Engineer: The target is a ThiF family protein from Bacteroidales, possibly just one domain of it: MNNQVNVMIAGADMGGLIASCALHYDFQNRLLQEDRFRISRLEKDTLTMEDVGQCDLSGVEYVVNATLHDTEASFAFDEKCKKQGIPVIHAVNFGKAAFLAVEKPKGYPFSEVKKRNSDEGSIEKHEEDSIEKNEDRIALDSWNADIFQRKLGKYISQYGMFWQKPVPWIDEAIKNYSEKSFPQLSIGAYIAAGYCVNILCRLAEGKEVKYFPKFYLSPLLEEV

The starting design is an 88-residue minibinder: SEEYDEELIKELLKQMRKILKLEEQGELDNEAIDEAFEEMKQYIENPDFMKNLEDLQEILKSGDYDEDDLFAILFRFFWRNMDLFMVN

A model of the two together, with the target as the first chain:
Amino acid sequence: MNNQVNVMIAGADMGGLIASCALHYDFQNRLLQEDRFRISRLEKDTLTMEDVGQCDLSGVEYVVNATLHDTEASFAFDEKCKKQGIPVIHAVNFGKAAFLAVEKPKGYPFSEVKKRNSDEGSIEKHEEDSIEKNEDRIALDSWNADIFQRKLGKYISQYGMFWQKPVPWIDEAIKNYSEKSFPQLSIGAYIAAGYCVNILCRLAEGKEVKYFPKFYLSPLLEEV
Amino acid sequence: SEEYDEELIKELLKQMRKILKLEEQGELDNEAIDEAFEEMKQYIENPDFMKNLEDLQEILKSGDYDEDDLFAILFRFFWRNMDLFMVN
């Protein structure tokens, strides 16, 4: 099959759903005598630096990162993939909606989401000397997925502001974040799985996709 | 509560979207960049913000972009400088 792709899927919960969706797609393709995906797994939602070091990316053409990005190891994993020329598809569950982004190996880095001006105190204003200081003050290993997802929510909100296309449910969710975590509902996970498999199919067929800083955000039905 | 300088943001985004449209049409040149940035500068009193905007202007005029496209450069500036859009 000329369009078969080797995909590593990182993550246990939503990552498992993405893998299942891809396998189901291949079951349907057998009626057309095609297999699309060869899937390997890194079955952890929270990565360690040991996981990154032991990960074998040989032959991998695309990575889906459905981990929580709650430690520096998840970003180190992204960098390991990109150093080997492997694009990373990020999947994030917003409860009843899903965010998907395709990170090019030499493009705008997804890690820009964790950098901000004011919301993490004063650490964001001096890019040149801040990487080690930010890690010390943020203590990325002590932060959680809710903090990363709040920053991603703010990123989505400002992206909407830039294009005069607001996303009111994100703005509302950001206000509530300081009191509650984003619910990791199976609804958002299934939506992410469908988008992710569709994105992978497009990539395998040489078709155009959006690349980060652009992204896919599913609609919230309550706003439609 | 946090208040944005709405007039500054409106003008900045207007000019950034104009730059993107001109690039899409193959009509972006240094004169168009300078014109857009002069419009934005009229709304800026903060010297640090003025310096950041002038640095962006030079990056765009150099044409020295990595694999980032023009949108990524402009949006990165907007994303990283949000605090400078706040009213005093």
């Amino acid at each position: 099959m000329n369009n078969q792709v080797n995909v590593m899927i990182a993550g246990a919960d939503m990552g498992g759903l993405i893998a299942s969706c891809a396998l189901h797609y291949d079951f349907q393709n057998r009626l057309l005598q095609e297999d699309r995906f060869r899937i390997s797994r890194l079955e952890k939602d929270t990565l360690t630096m040991e996981d990154v070091g032991q990960c074998d990316l040989s032959g991998v053409e695309y990575v889906v990162n459905a981990t929580l990005h709650d430690t520096e190891a998840s970003f180190a994993f992204d960098e390991k993939c990109k150093k080997q020329g492997i694009p990373v598809i990020h999947a994030v569950n917003f409860g009843k909606a899903a965010f998907l982004a395709v990170e090019k190996p030499k493009g705008y880095p997804f890690s820009e989401v964790k950098k901000r001006n004011s919301d993490e105190g004063s650490i964001e204003k001096h890019e040149e000397d801040s990487i080690e200081k930010n890690e010390d003050r943020i203590a990325l290993d002590s932060w959680n997925a809710d903090i990363f997802q709040r920053k991603l929510g703010k990123y989505i909100s400002q992206y909407g502001m830039f294009w005069q296309k607001p996303v009111p449910w994100i703005d509302e969710a950001i206000k509530n974040y300081s009191e509650k975590s984003f619910p990791q509902l199976s609804i958002g996970a299934y939506i992410a799985a469908g988008y992710c498999v569709n994105i992978l199919c497009r990539l395998a067929e040489g078709k155009e996709v959006k690349y980060f800083p652009k992204f896919y955000l599913s609609p919230l039905l309550e706003e439609v | 509560s946090e208040e944005y300088d709405e007039e500054l943001i409106k003008e900045l985004l207007k000019q950034m979207r104009k730059i993107l449209k001109l690039e899409e049409q193959g009509e972006l040149d240094n004169e168009a960049i300078d014109e857009a940035f002069e419009e934005m500068k009229q709304y800026i009193e903060n010297p640090d913000f003025m310096k950041n905007l002038e640095d962006l202007q030079e990056i765009l005029k150099s044409g020295d972009y990595d694999e980032d496209d023009l949108f990524a450069i402009l949006f990165r500036f907007f994303w990283r400088n949000m605090d400078l859009f706040m009213v005093n």

Analyst: Every structure and every change in binding here comes from computation, not measurement.

Engineer: The first mutant is W79Y. In the binder's fourth helix, W79 hydrogen-bonds to the backbone of target E112 and K115 and lies against V113, K115, R116, K154, Y155 and Q158. What happens?

Analyst: The model rates it less likely to bind, so the starting design remains the baseline. The mutant has no reliable pose, which leaves the cause uncertain, though tyrosine offers a smaller ring surface than tryptophan.

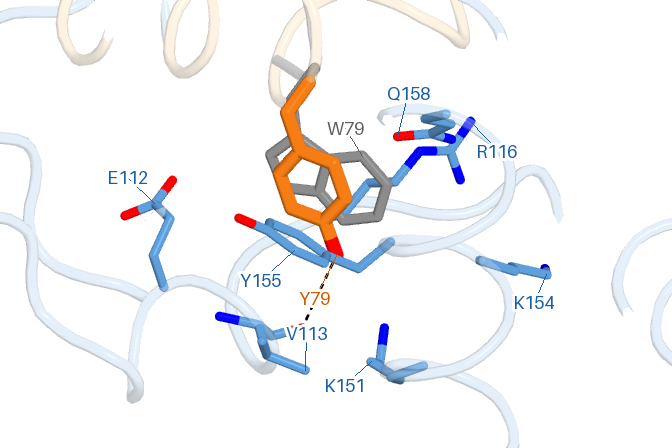
W79Y near target E112, V113 and Y155, with the old side chain gray, the new one orange and target residues blue. In every panel, a dashed line is a polar contact in that particular model; only those that persist from model to model count as bonds in the text.

Engineer: What about F85L? Binder F85, in the same helix, has no lasting contact with the target.

Analyst: This mutant is more likely to bind, by the model, and becomes the baseline. L85 makes no steady contact either. Elsewhere, binder Y4 gains a hydrogen bond to target R116, and binder R76 forms a salt bridge with E112 while nearing the like-charged K115. The benefit seems indirect.

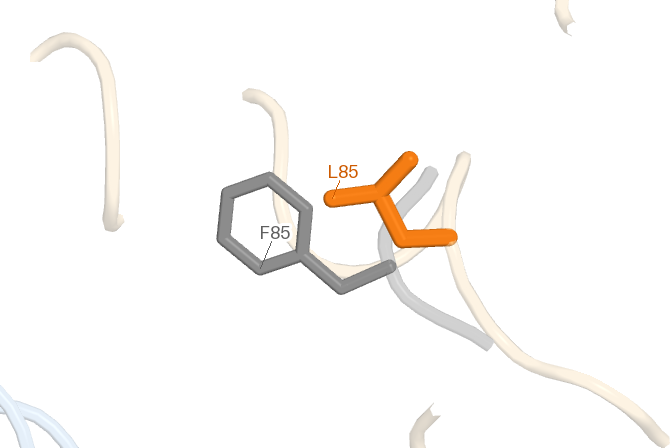
F85L, with the old binder laid onto the new pose and no target residue near enough to draw.

Engineer: Next come L13K and F71M. Binder L13, in the first helix, touches target M161 and F162. Binder F71, in the fourth, sits among Y159, F162, W163, P213 and K214.

Analyst: Predicted binding becomes far less likely. The pose moves, K13 keeps only F162, and M71 keeps only W163 and K214. This largely hydrophobic patch probably prefers leucine to a charge and a ring to a flexible chain, but the two effects can't be separated.

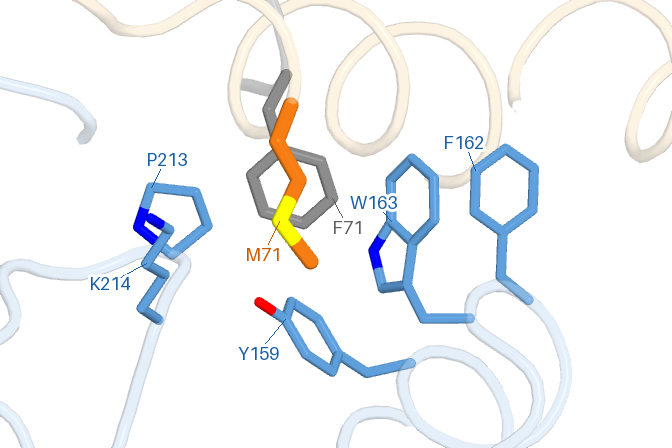
F71M beside target Y159, F162, W163, P213 and K214.

Engineer: How do R76Y and N81H fare? Binder R76 lies against target Y108 and forms salt bridges with E112 and E124, while binder N81 hydrogen-bonds to the backbone of G121.

Analyst: They make binding less likely in the model. Y76 still meets Y108 and hydrogen-bonds to E112, but a neutral ring cannot form salt bridges. H81 loses G121 and only grazes N117. Either loss could be responsible.

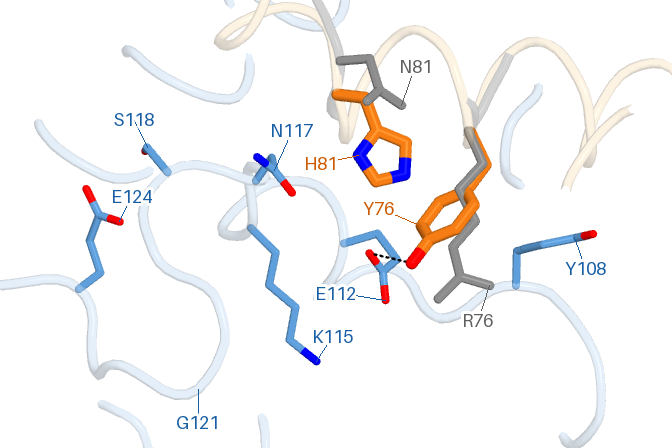
R76Y and N81H, with target Y108, E112, N117, G121 and E124.

Engineer: And A72M with F75I? Binder A72 rests against target Y108 and P213, and binder F75 against Y155, Q158, Y159 and F162.

Analyst: By the model, this mutant is much less likely to bind. M72 keeps the same neighbors, but I75 loses Y155 and Q158, the pose changes, and binder W79 loses its backbone bond to target K115. Isoleucine may be too short to replace the ring, or methionine too bulky for alanine's space.

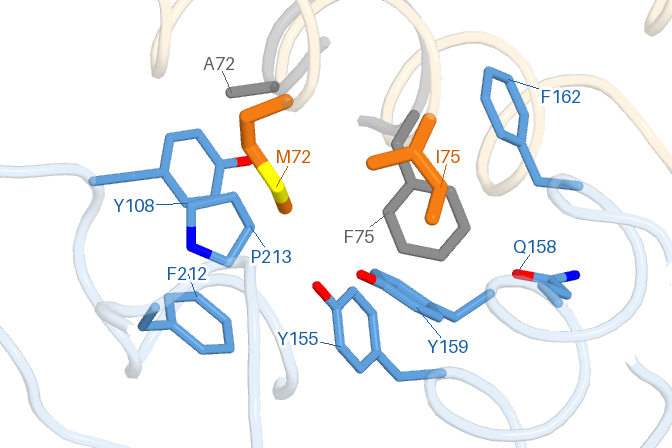
A72M and F75I among target Y108, Y155, Q158, Y159, F162 and P213.

Engineer: Take L56Q with M86F. Binder L56, in the third helix, just brushes target I123. Binder M86, in a loop, makes no steady contact.

Analyst: The predicted chance of binding rises, and this is the new baseline, carrying F85L, L56Q and M86F. Neither new side chain holds onto the target. Binder D83 gains contact with target S118, binder R76 no longer sits close to K115, and binder Y4 loses its bond to R116. Less charge repulsion might help, but neither mutation can be credited alone.

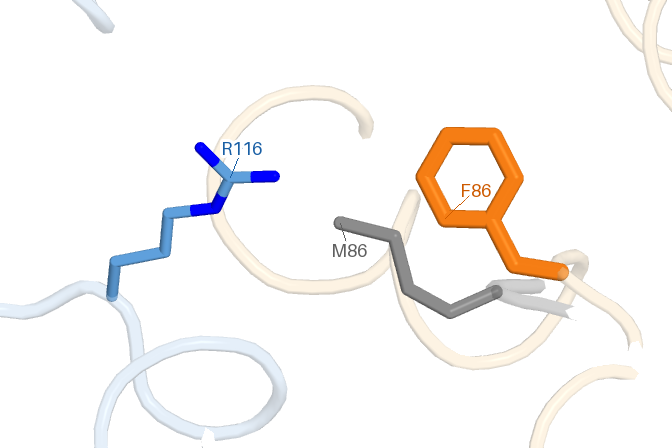
M86F with target R116.

Engineer: Now I73L with W79Y. Binder I73 has no regular target partner. W79 currently bonds to the backbone of target E112 and touches V113, R116, K154, Y155 and Q158.

Analyst: The model finds binding far less likely. L73 makes no steady contact, while Y79 moves its backbone hydrogen bond to V113 and loses K154. The smaller ring may fit less well, though I73L could also disturb the binder's own packing.

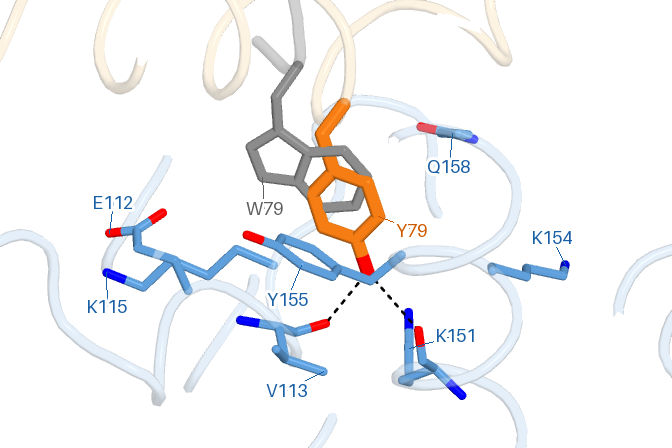
W79Y with target E112, V113, K154, Y155 and Q158.

Engineer: Suppose W79Y comes with D48Q instead. W79 starts with those same partners, and binder D48, in the third helix, has no stable target contact.

Analyst: The predicted likelihood is about the same, and the baseline stays. Q48 also lacks a target partner. Y79 loses R116 and K154 but hydrogen-bonds to the backbone of V113 and K151, which may compensate. So tyrosine can be tolerated in some settings, although no mutant containing it improves on tryptophan.

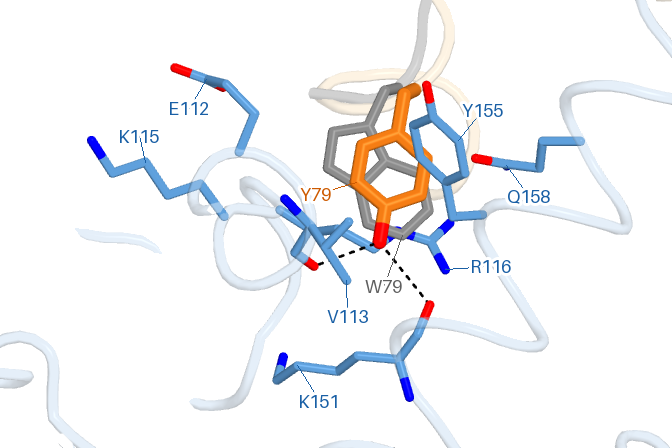
W79Y with target V113, R116, K151, Y155 and Q158.

Engineer: What do R17H and N81V do? Binder R17, in the first helix, hydrogen-bonds to target Q164 and the backbone of F162, and leans on W163. Binder N81 has no steady contact in this baseline.

Analyst: The chance of binding falls sharply in the model. H17 keeps the backbone bond but loses W163 and the hydrogen bond to Q164, and V81 has no lasting partner. Binder W79 and R80 also lose their bonds to target E112. Histidine may lack arginine's reach, though valine, a poor helix former, could contribute.

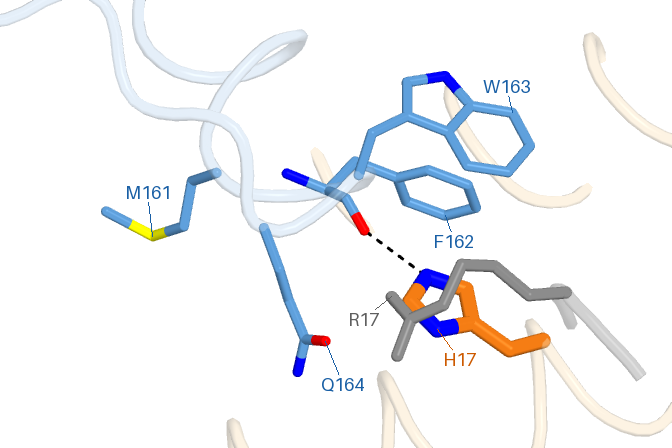
R17H beside target M161, F162, W163 and Q164.

Engineer: Then R17E with F71D. Binder R17 spans target F162, W163 and Q164, and binder F71 nestles among Y159, F162, W163, P213 and K214.

Analyst: This pair is far less likely to bind, the model says. E17 retains only a hydrogen bond to Q164. D71 gains a salt bridge with K214 but loses Y159, F162 and P213. Glutamate cannot donate a hydrogen bond to a backbone carbonyl, and the new salt bridge probably doesn't repay the lost aromatic packing.

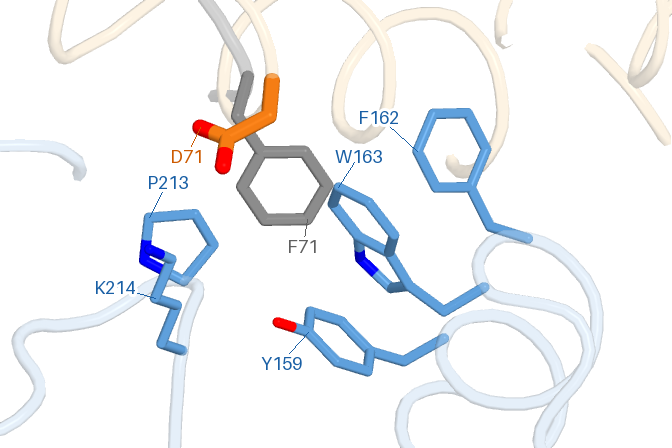
F71D with target Y159, F162, W163, P213 and K214.

Engineer: How about F78L and W79G? Binder F78 covers target Q158 and F162, and W79 reaches from E112 and V113 across to Y155 and Q158.

Analyst: Binding is predicted to be less likely. The binder repositions, with L78 only skimming R116 and F162, and G79 only skimming K115, R116 and Q158. Removing both rings presumably leaves this surface poorly filled, and glycine may also loosen the helix.

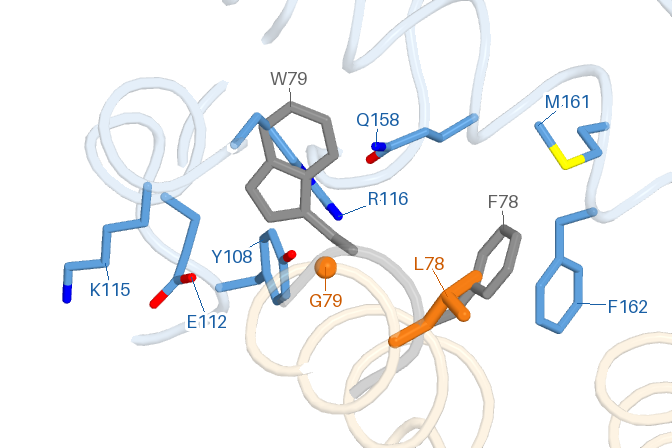
F78L and W79G near target K115, R116, Q158 and F162.

Engineer: What of R17Q alone? Binder R17 again starts out bonded to target Q164 and the F162 backbone, lying along W163.

Analyst: The model makes it much less likely to bind. Q17 keeps only the backbone bond, and binder L20 loses target W163. This mutant isolates position 17, and suggests that arginine's length and multiple hydrogen-bond donors let it engage the whole stretch, which histidine, glutamate and glutamine do not.

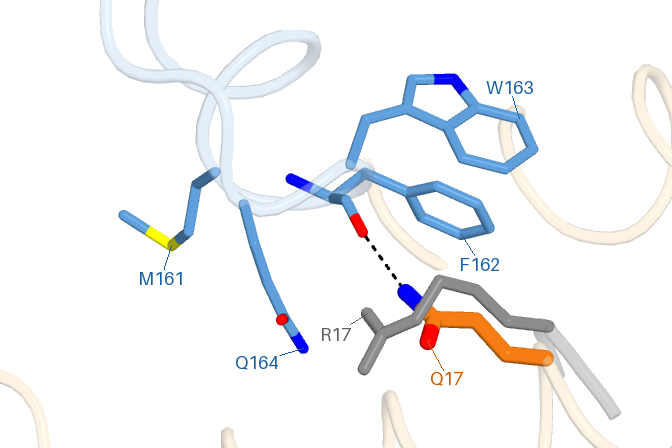
R17Q beside target M161, F162, W163 and Q164.

Engineer: Consider F75Y with F78Q. Binder F75 contacts target Y155, Q158, Y159 and F162, and binder F78 shares Q158 and F162.

Analyst: Binding looks far less likely by the model. No dependable pose emerges, so there are no new contacts to interpret. An added hydroxyl may be hard to accommodate at 75, and glutamine gives up the ring at 78, but these are guesses from chemistry.

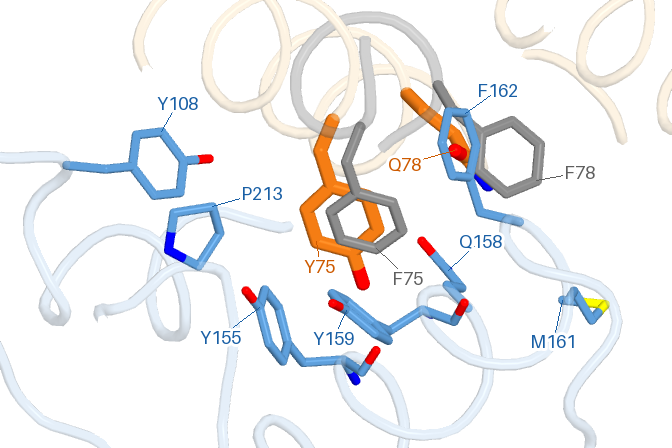
F75Y and F78Q with target Y155, Q158, Y159 and F162.

Engineer: And R76M with F78N? Binder R76 lies against target Y108 and pairs with the charge of E112, while F78 meets Q158 and F162.

Analyst: The modelled likelihood of binding drops steeply. M76 adds contacts with Y155 and P213 but has no salt bridge, and N78 keeps only F162. The pose shifts, taking binder L13 and M16 off target F162. Losing the charge, the ring or both probably unseats the binder.

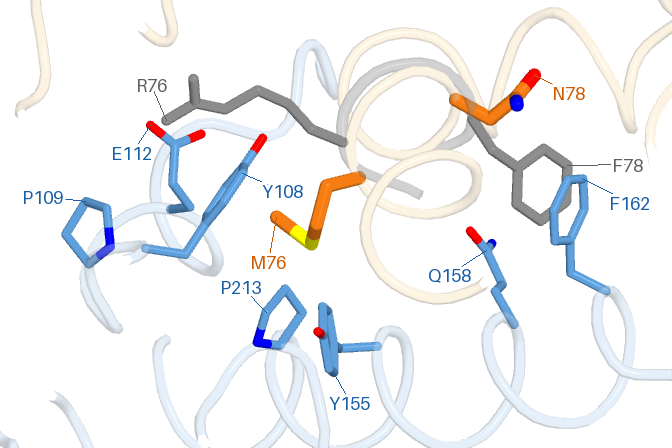
R76M and F78N with target Y108, E112, Y155, Q158, F162 and P213.

Engineer: What happens with D83M? Binder D83, in the fourth helix, touches target S118 and sits near the like-charged D119.

Analyst: It is far less likely to bind, according to the model. M83 still touches S118, but the binder moves: L13 loses target M161, M16 loses F162, and R17 loses its bond to the F162 backbone. The local contacts don't explain this, since removing a repulsion would ordinarily help.

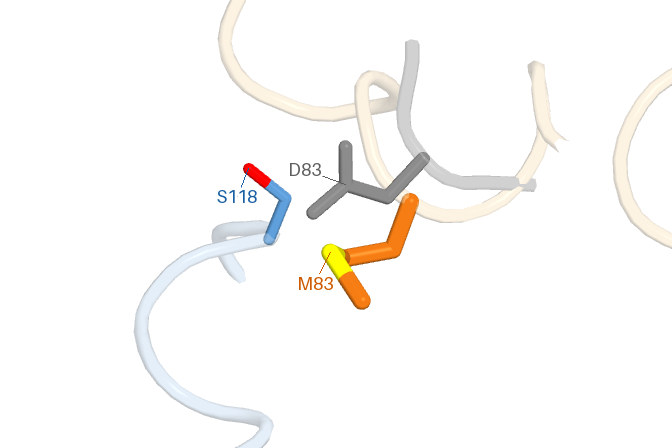
D83M near target S118, with the old binder laid onto the new pose.

Engineer: How does R76K compare? Binder R76 has its contact with target Y108 and its salt bridge with E112.

Analyst: The predicted chance of binding is essentially unchanged, and the baseline holds. K76 preserves both interactions, and binder D68 picks up target G107. A long, positive side chain seems sufficient here, consistent with the poorer mutants containing tyrosine or methionine, though those carry other mutations too.

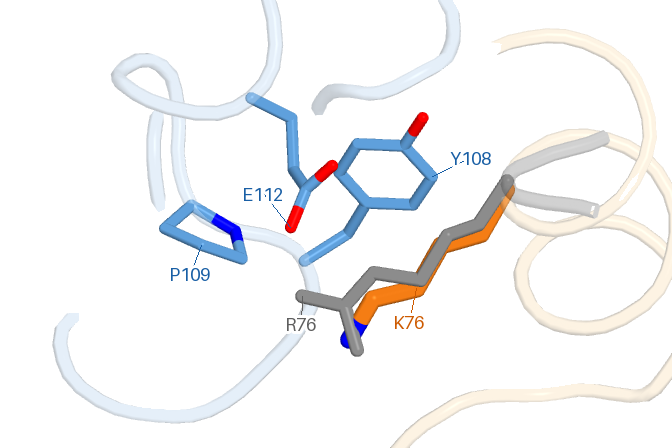
R76K with target Y108, P109 and E112.

Engineer: What about R17Q with R80Y? Binder R17 engages target F162, W163 and Q164. Binder R80 forms a salt bridge with E112, close to the positive K115.

Analyst: The model judges binding much less likely. Q17 again keeps just the F162 backbone bond. Y80 trades the salt bridge for contact with R116 and N117, including a hydrogen bond between its backbone and that of N117. R17Q alone is already very unfavorable, so this shows only that R80Y doesn't rescue it.

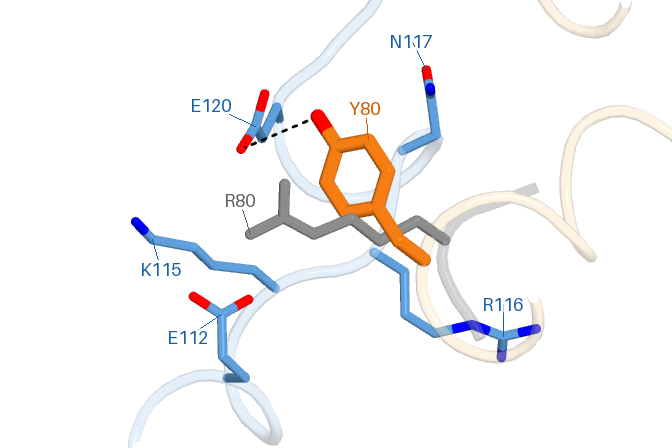
R80Y with target E112, K115, R116 and N117.

Engineer: Which design comes out best overall?

Analyst: The one with F85L, L56Q and M86F. By the model it is far more likely to bind than the start, with a confidently predicted interface, although none of these residues steadily touches the target. Its sequence is: SEEYDEELIKELLKQMRKILKLEEQGELDNEAIDEAFEEMKQYIENPDFMKNLEDQQEILKSGDYDEDDLFAILFRFFWRNMDLLFVN

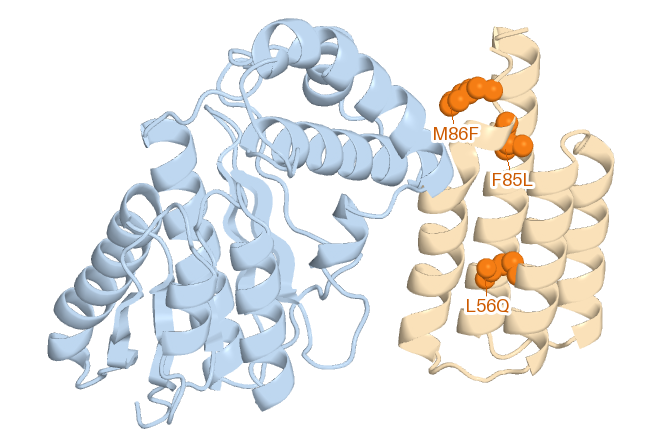
The final complex, with the target pale blue, the binder pale orange and side chains that differ from the start as orange spheres.

Engineer: So what does this target want from a binder?

Analyst: The predictions favor hydrophobic cover over target Y155 to W163, supplied by the binder's first and fourth helices. In the first, L13, M16 and L20 gather around target F162, and position 17 needs arginine to reach W163 and Q164 as well as the F162 backbone.

In the fourth, they favor phenylalanine at 71, 75 and 78 and a small alanine at 72, though that evidence comes from paired mutations. M82 adds cover over target Q158 and M161. Position 79 suits a large aromatic between target V113 and Y155, with tryptophan more dependable than tyrosine. Position 76 takes arginine or lysine to pair with target E112, which binder R80 also meets, and 83 does better as aspartate than methionine.

The predictions argue against shortening R17, shrinking the aromatic side chains, putting charges or polar groups into the hydrophobic patch, and giving up the salt bridges to target E112. The modelled gains come from keeping that core intact and changing residues outside it.